Designing an antibody Fv against a glyoxalase-like domain protein

This site on a glyoxalase-like domain-containing protein from Micromonosporaceae poses a mixed chemical problem. A strand and its surrounding loops present backbone groups, greasy side chains and charges of both signs, all of which a binder must accommodate within a small area.

Target sequence: MSERFVIHLPVVANDLLSAQRLARVVAHWTHVLPQTEPGGATVSREDDQNVRHWVFCDRIMDGGRRCLLRPDHDGACSRRPGRR

Starting Fv: VH: EVQLVESGGGLVQPGGSLRLSCAASGFTISSYKMNWVRQAPGKGLEWVGEIDDFTSGGTTHYAESVKGRFTISRDDSKNSLYLQMNSLKTEDTAVYYCARNGRVVTRTIILETGLDPWGQGTTVTVSS VL: DIVMTQTPLSLSVTPGQPASISCKSSQSLLDSEGYTFLNWVLQKPGQSPQRLIYEASKRSSGVPDRFSGSGSGTDFTLKISRVEAEDVGVYYCMQSRKRSTFGQGTKLEIK

A model of the two together, with the target as the first chain:
């Protein structure tokens, strides 16, 4: 049985919104890897770990995989990054 | 139901060691930041230390009064939190509580909140 | 470490009367996003602590609305609009902005 791990990726960005955009870019690069679940990604300020910001919608779709649309999207959930 | 149950307290001589356990039910212990808090007889609450949730790397932090003597760990297979106490002193005499950081989850954020729930406590007496 | 200072340390109240407890922190508990990491905890006689208030003013589930929290930054207040016999115990403020620290506690008794 596989063990579960988390990769922590420090980033520098102008603001939170920019950091979230960068996280979406990383997710687009990694979502083809079956070992990853980028839909669960969050961003937090380095000095404020009490607040984590969803990168994607927090809903779980049928089949147990997470939605990859933005947190505030309209319409049905989807695993196609960048669609709204 | 979400519950925490401490055990392992007892009487120990100064310089001795003791391991406390905290069994979690109703939630996965590694998914939350967990804490040990103690209360000396007739005194207030004193934070002892914490272990971060799995997604934050499981990092531990300790109060200065116990640093180097106490070690917090968890065992995911038993859904349990531990406090290993070494080089015990009389001032370590207290009721020891485990407590979970509460959490608010919205569509945009996960917000850590204060300690909720608390266990029932287990008593440690360090005496000659 | 952030030092939490409560006043008063003891309070004796006639049933049905209001009570107020003050808590001051040595550093701001407000983060850069506007969240406040101040909590109130009650320990009833012979019981373990239980959370009453989080985020300075939000009541935990099951906490009666006669309990209210207010304040920001470094100055905080817990108010009980009408004290009841079941409210006896020790009230602690605590911060969770950094490593958790507690006030000294305020013992509430019924006259």
């Amino acid at each position: 049985m596989s063990e579960r791990f988390v990769i922590h990726l420090p980033v520098v960005a102008n603001d939170l919104l920019s950091a979230q955009r960068l996280a979406r870019v990383v997710a687009h690069w990694t979502h083809v890897l079956p070992q990853t679940e980028p839909g669960g990604a969050t961003v937090s300020r380095e000095d404020d770990q009490n607040v984590r910001h969803w990168v994607f919608c927090d809903r779980i779709m049928d089949g147990g995989r997470r939605c990859l649309l933005r947190p505030d999207h309209d319409g049905a959930c989807s695993r196609r990054p960048g669609r709204r | 139901e979400v519950q925490l149950v401490e055990s392992g307290g007892g009487l120990v001589q100064p310089g001795g060691s003791l391991r406390l356990s905290c069994a979690a039910s109703g939630f996965t212990i590694s998914s939350y930041k967990m804490n040990w808090v103690r209360q000396a007889p007739g005194k207030g609450l004193e934070w002892v230390g914490e272990i971060d949730d799995f997604t934050s790397g499981g990092t531990t932090h300790y109060a200065e009064s116990v640093k180097g003597r106490f070690t917090i760990s968890r065992d995911d297979s038993k859904n349990s939190l531990y406090l290993q106490m070494n080089s015990l002193k009389t001032e370590d005499t207290a009721v020891y509580y485990c407590a979970r950081n509460g959490r608010v989850v919205t569509r945009t954020i996960i917000l850590e909140t204060g300690l909720d729930p608390w266990g029932q406590g287990t008593t440690v007496t360090v005496s000659s | 470490d952030i030092v939490m200072t409560q006043t008063p340390l003891s309070l004796s109240v006639t049933p049905g009367q209001p009570a107020s407890i003050s808590c001051k922190s040595s550093q701001s508990l407000l983060d850069s996003e506007g969240y406040t990491f101040l909590n109130w905890v009650l320990q009833k006689p012979g019981q373990s602590p239980q959370r009453l208030i989080y985020e300075a003013s939000k009541r935990s589930s099951g906490v009666p609305d006669r309990f209210s929290g207010s304040g920001s930054g470094t100055d905080f207040t817990l108010k009980i609009s009408r004290v009841e016999a079941e409210d006896v115990g020790v009230y602690y403020c605590m911060q969770s902005r950094k490593r958790s620290t507690f006030g000294q506690g305020t013992k509430l008794e019924i006259k």

All structures and binding outcomes here are computed, not measured in the lab. Residues are numbered sequentially along each chain, without an antibody numbering scheme. Each variant is made from the template, meaning the best design so far.

Is binding better after heavy I110W, or not?

Prediction: Not. It is worse. Heavy Ile110 pairs its backbone with target Arg52 and rests against that residue and target Trp54. With tryptophan, the model finds no reliable binding arrangement, which suggests that the indole is too bulky here.

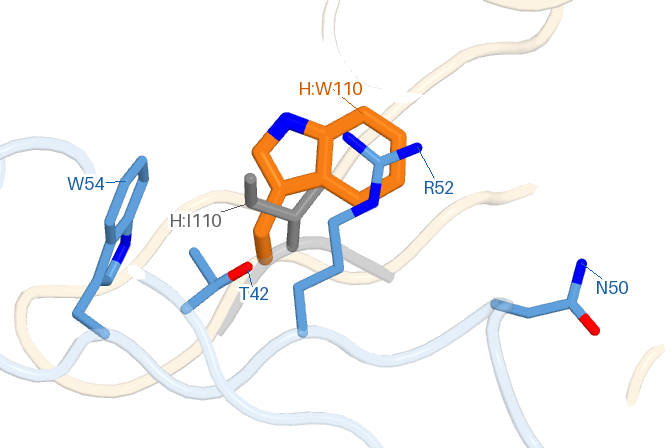
Heavy I110W near target Arg52 and Trp54, with the old side chain gray, the new one orange and target residues blue. In every panel, a dashed line is a polar contact in that particular model; the discussion ignores those that don't recur across predictions.

What's the binding verdict on heavy T55V?

Prediction: Indifferent, with no real change. Valine keeps the backbone hydrogen bond to target His8 but gives up threonine's contact with target Val6 and hydrogen bond to target Arg52. Those seem dispensable, and the template stays as it is.

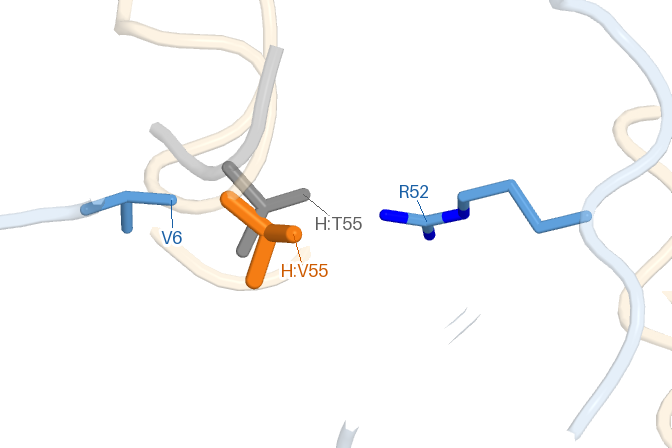
Heavy T55V beside target Val6 and Arg52.

How does a variant with heavy R103A and light E33D compare with the template?

Prediction: It underperforms. Alanine removes a positive charge near target Arg52, while the shorter aspartate may strain light Glu33's salt bridge to target Arg45 and hydrogen bond to target His53. The modelled complex is uncertain, and neither swap can be blamed alone.

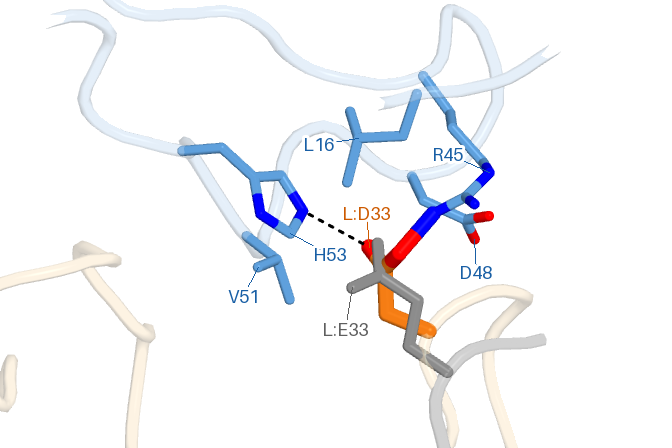
Light E33D near target Arg45, Asp48 and His53.

Suppose heavy I109F is swapped in. Is that an upgrade for binding?

Prediction: No, a downgrade. Heavy Ile109 nestles against target Val51 and His53, whereas the phenylalanine variant cannot be placed with confidence. A broad, rigid ring may fit poorly where a branched chain sits.

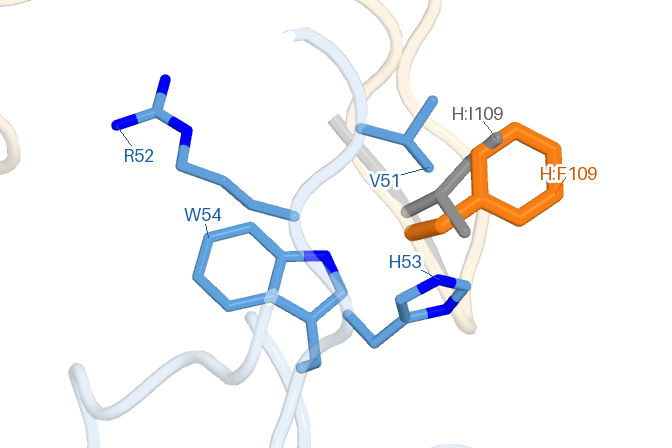
Heavy I109F beside target Val51 and His53.

Gain, loss or no change from heavy T55V with light D31N?

Prediction: Gain, and both swaps enter the template. Light Asn31 still touches target Asp48, but without aspartate's repelling charge. Heavy Val55 keeps its backbone bond to target His8 and now leans on target Arg52. Since T55V alone changes little, charge relief is the likelier explanation, though D31N is never tested by itself.

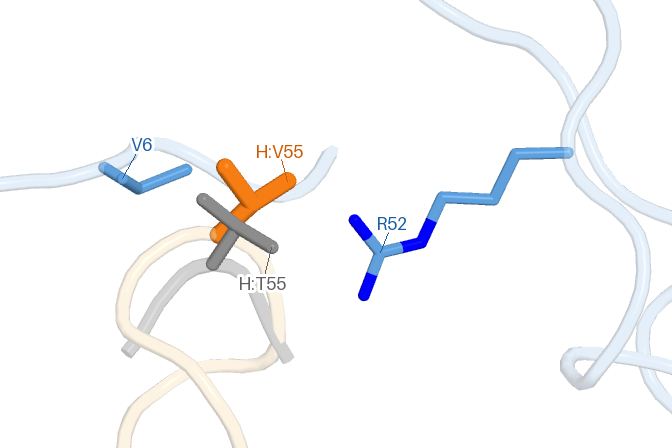
Heavy T55V with target Val6 and Arg52.

Is binding better after heavy T108Y, or not?

Prediction: Better, yes. The backbone hydrogen bond to target Trp54 persists, and the ring reaches target Pro71 and Asp72, which threonine does not. Aromatic faces sit well against proline, so the added packing plausibly explains the gain. Heavy Tyr108 is carried forward.

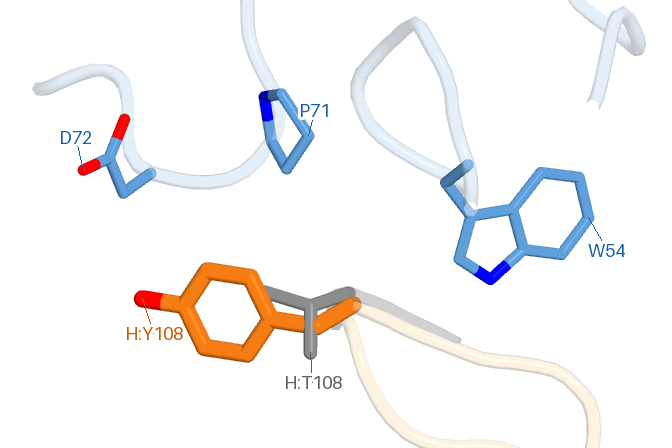
Heavy T108Y with target Trp54, Pro71 and Asp72.

What's the binding verdict on heavy E112N with light F37Y and S96F?

Prediction: Favorable, with stronger binding expected. Heavy Asn112 preserves glutamate's hydrogen bonds to target Asn50 without the charge. Light Tyr37 adds a hydrogen bond and packing with target Asp48, and light Phe96 lies against target Asn50 while retaining its backbone bond there. All three join the template, and their contributions cannot be separated.

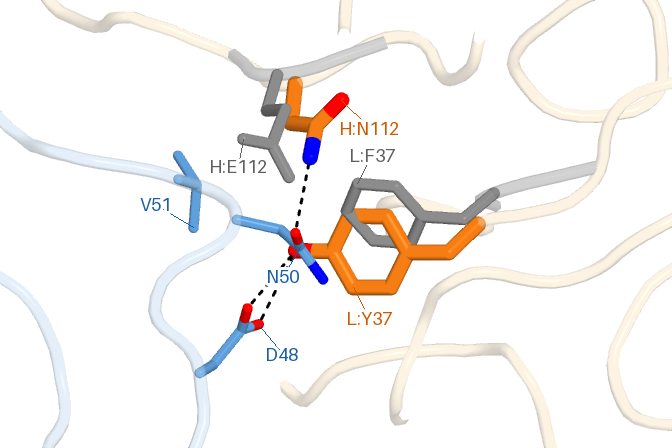
Light F37Y and heavy E112N around target Asp48, Asn50 and Val51.

How does heavy L115M compare with the template?

Prediction: It roughly matches it. Neither leucine nor methionine makes lasting contact with the target from this part of CDR-H3, so there seems little to gain or lose. Leucine stays.

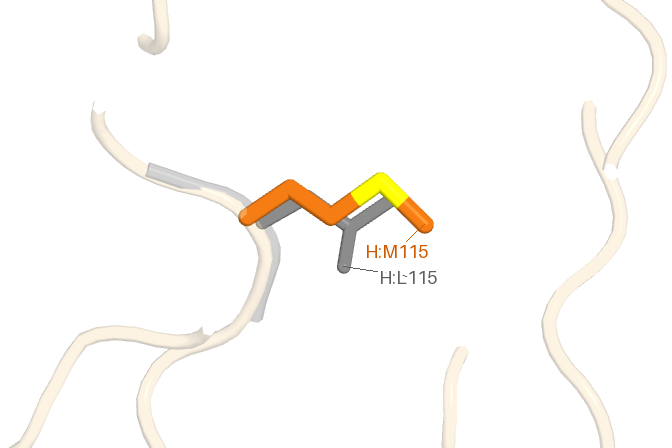
Heavy L115M, with no target residue close enough to draw.

Suppose heavy I109A is swapped in. Is that an upgrade for binding?

Prediction: No, a large downgrade. Alanine only grazes target Val51 and His53, where isoleucine packs. Since phenylalanine also falls short, the position appears to need a particular size and shape of hydrophobic side chain.

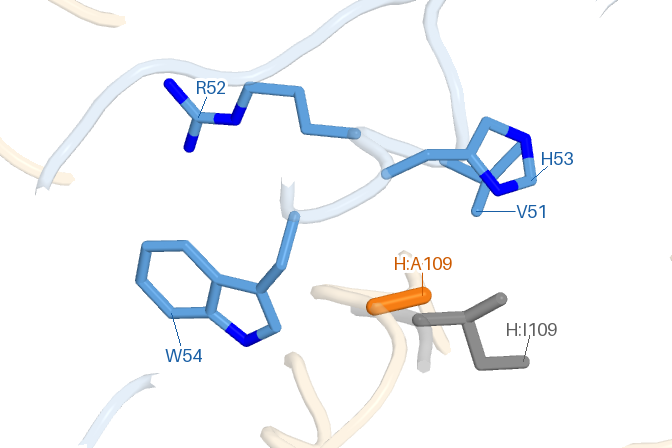
Heavy I109A facing target Val51, Arg52, His53 and Trp54.

Gain, loss or no change from light E33M with light Y37T?

Prediction: A large loss. Light Met33 touches target Val51 and His53 but forfeits glutamate's salt bridge to target Arg45 and its hydrogen bond to the histidine. Light Thr37 loses tyrosine's hold on target Asp48 and Asn50. Either swap, or both, could be responsible.

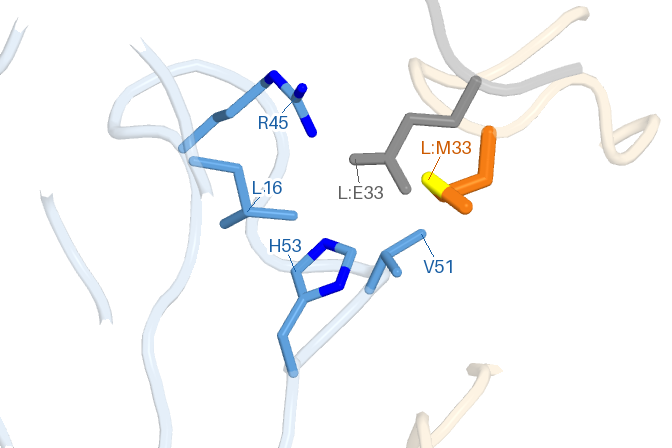
Light E33M near target Arg45, Val51 and His53.

Is binding better after heavy S30R with light Y37F, or not?

Prediction: Not better; about unchanged, so neither swap is kept. Heavy Arg30 brings a like charge near target Arg4, which serine only brushes. Light Phe37 loses the hydrogen bond to target Asp48 but lies against target Asn50 and Val51, hinting that the ring matters more than its hydroxyl.

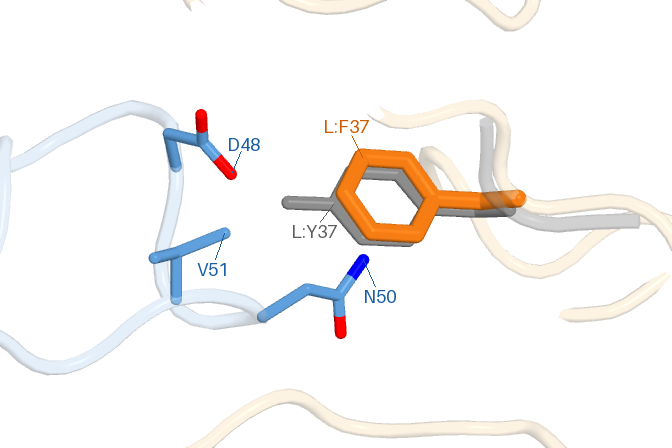
Light Y37F beside target Asp48, Asn50 and Val51.

What's the binding verdict on heavy V105G?

Prediction: Unfavorable, with much weaker binding expected. Heavy Val105 only skims target Trp54 and Asp58, so contacts do not explain why the glycine variant lacks a credible docked position. Glycine's flexibility may unsettle CDR-H3.

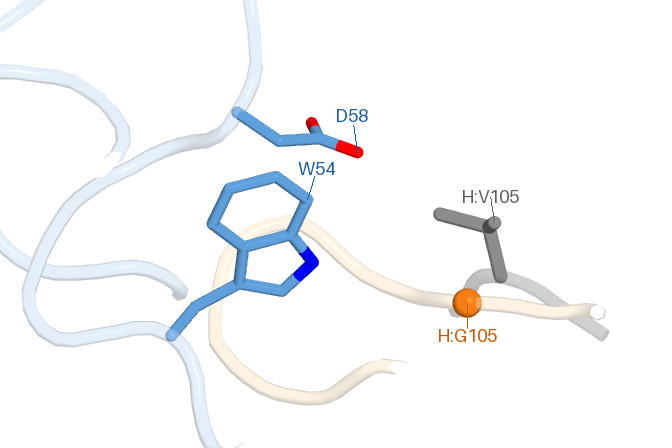
Heavy V105G laid onto the template's pose, near target Trp54 and Asp58.

How does a variant with heavy T106W and L111Y compare with the template?

Prediction: It underperforms by a wide margin. Heavy Thr106 makes a backbone hydrogen bond to target Trp54, and heavy Leu111 touches target Val51. With both enlarged, no convincing complex emerges, perhaps because one or both rings crowd the loop against the target.

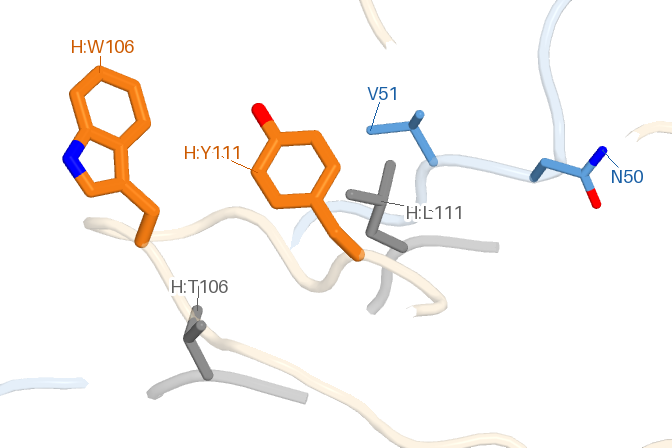
Heavy L111Y and T106W, with target Asn50 and Val51.

Suppose heavy V55T and I109P are swapped in. Is that an upgrade for binding?

Prediction: No, a steep downgrade. Heavy Val55 scarcely meets the target, whereas heavy Ile109 covers target Val51 and His53; the variant's own contacts are too uncertain to read. Threonine and valine perform alike in the earlier comparison, so suspicion falls on proline, which could distort the backbone pairing on either side of it.

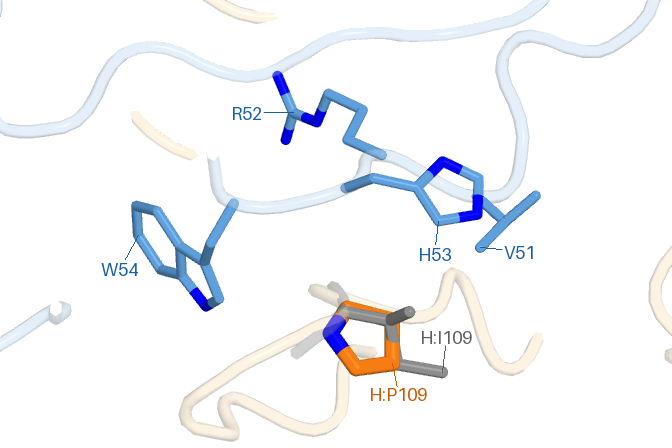
Heavy I109P laid onto the template's pose, near target Val51 and His53.

Gain, loss or no change from heavy F54M and Y108F with light E33V?

Prediction: Loss. Heavy Phe54 spreads across target Arg4, Phe5 and Val6, while methionine hardly reaches the last of these. Light Val33 touches target His53 but cannot form glutamate's polar bonds. Heavy Phe108 keeps tyrosine's contacts, making the other swaps the likelier causes.

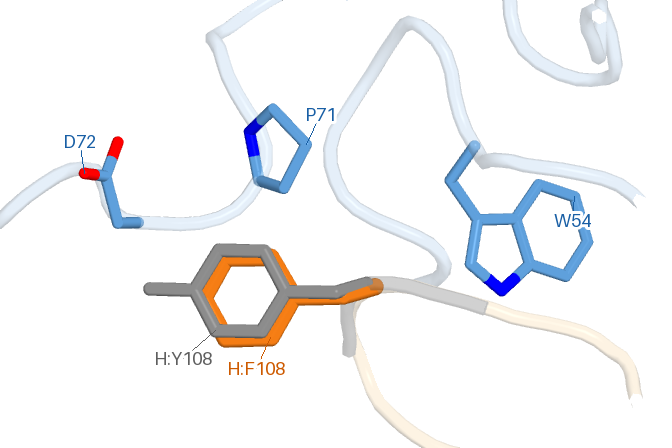
Heavy Y108F with target Trp54, Pro71 and Asp72.

Is binding better after heavy D53L with heavy Y108G, or not?

Prediction: Not. It is far worse. Leucine cannot replace heavy Asp53's salt bridge to target Arg52, and glycine has no ring to lay against target Pro71 and Asp72. The model settles on no trustworthy complex, and the two effects cannot be untangled.

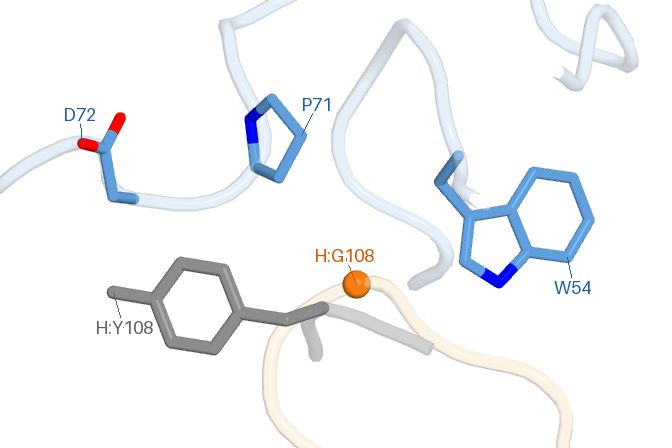
Heavy Y108G with target Trp54, Pro71 and Asp72.

The best design overall carries heavy T55V, T108Y and E112N with light D31N, F37Y and S96F. It is predicted to bind far better than the starting Fv, with moderate confidence in the modelled interface.

Final Fv: VH: EVQLVESGGGLVQPGGSLRLSCAASGFTISSYKMNWVRQAPGKGLEWVGEIDDFVSGGTTHYAESVKGRFTISRDDSKNSLYLQMNSLKTEDTAVYYCARNGRVVTRYIILNTGLDPWGQGTTVTVSS VL: DIVMTQTPLSLSVTPGQPASISCKSSQSLLNSEGYTYLNWVLQKPGQSPQRLIYEASKRSSGVPDRFSGSGSGTDFTLKISRVEAEDVGVYYCMQFRKRSTFGQGTKLEIK

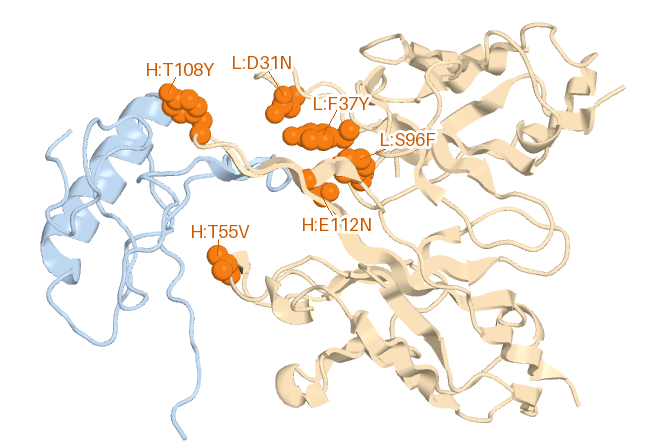
The final complex, with the target pale blue, the binder pale orange and side chains that differ from the start as orange spheres.

The predictions favor a binder whose CDR-H3 runs along the target strand, with heavy positions 108, 110 and 112 pairing backbone to backbone with target Trp54, Arg52 and Asn50. They prefer an aromatic ring at heavy 108, isoleucine at heavy 109 and 110, and valine over glycine at heavy 105.

Evidence from combined swaps is less direct. It supports acids at heavy 53 and light 33 facing target Arg52 and Arg45, neutral asparagines at light 31 and heavy 112, and aromatic rings at heavy 54, light 37 and light 96. The predictions argue against oversized rings at heavy 109 or 110, alanine or probably proline at heavy 109, and combinations that strip away salt bridges and aromatic packing.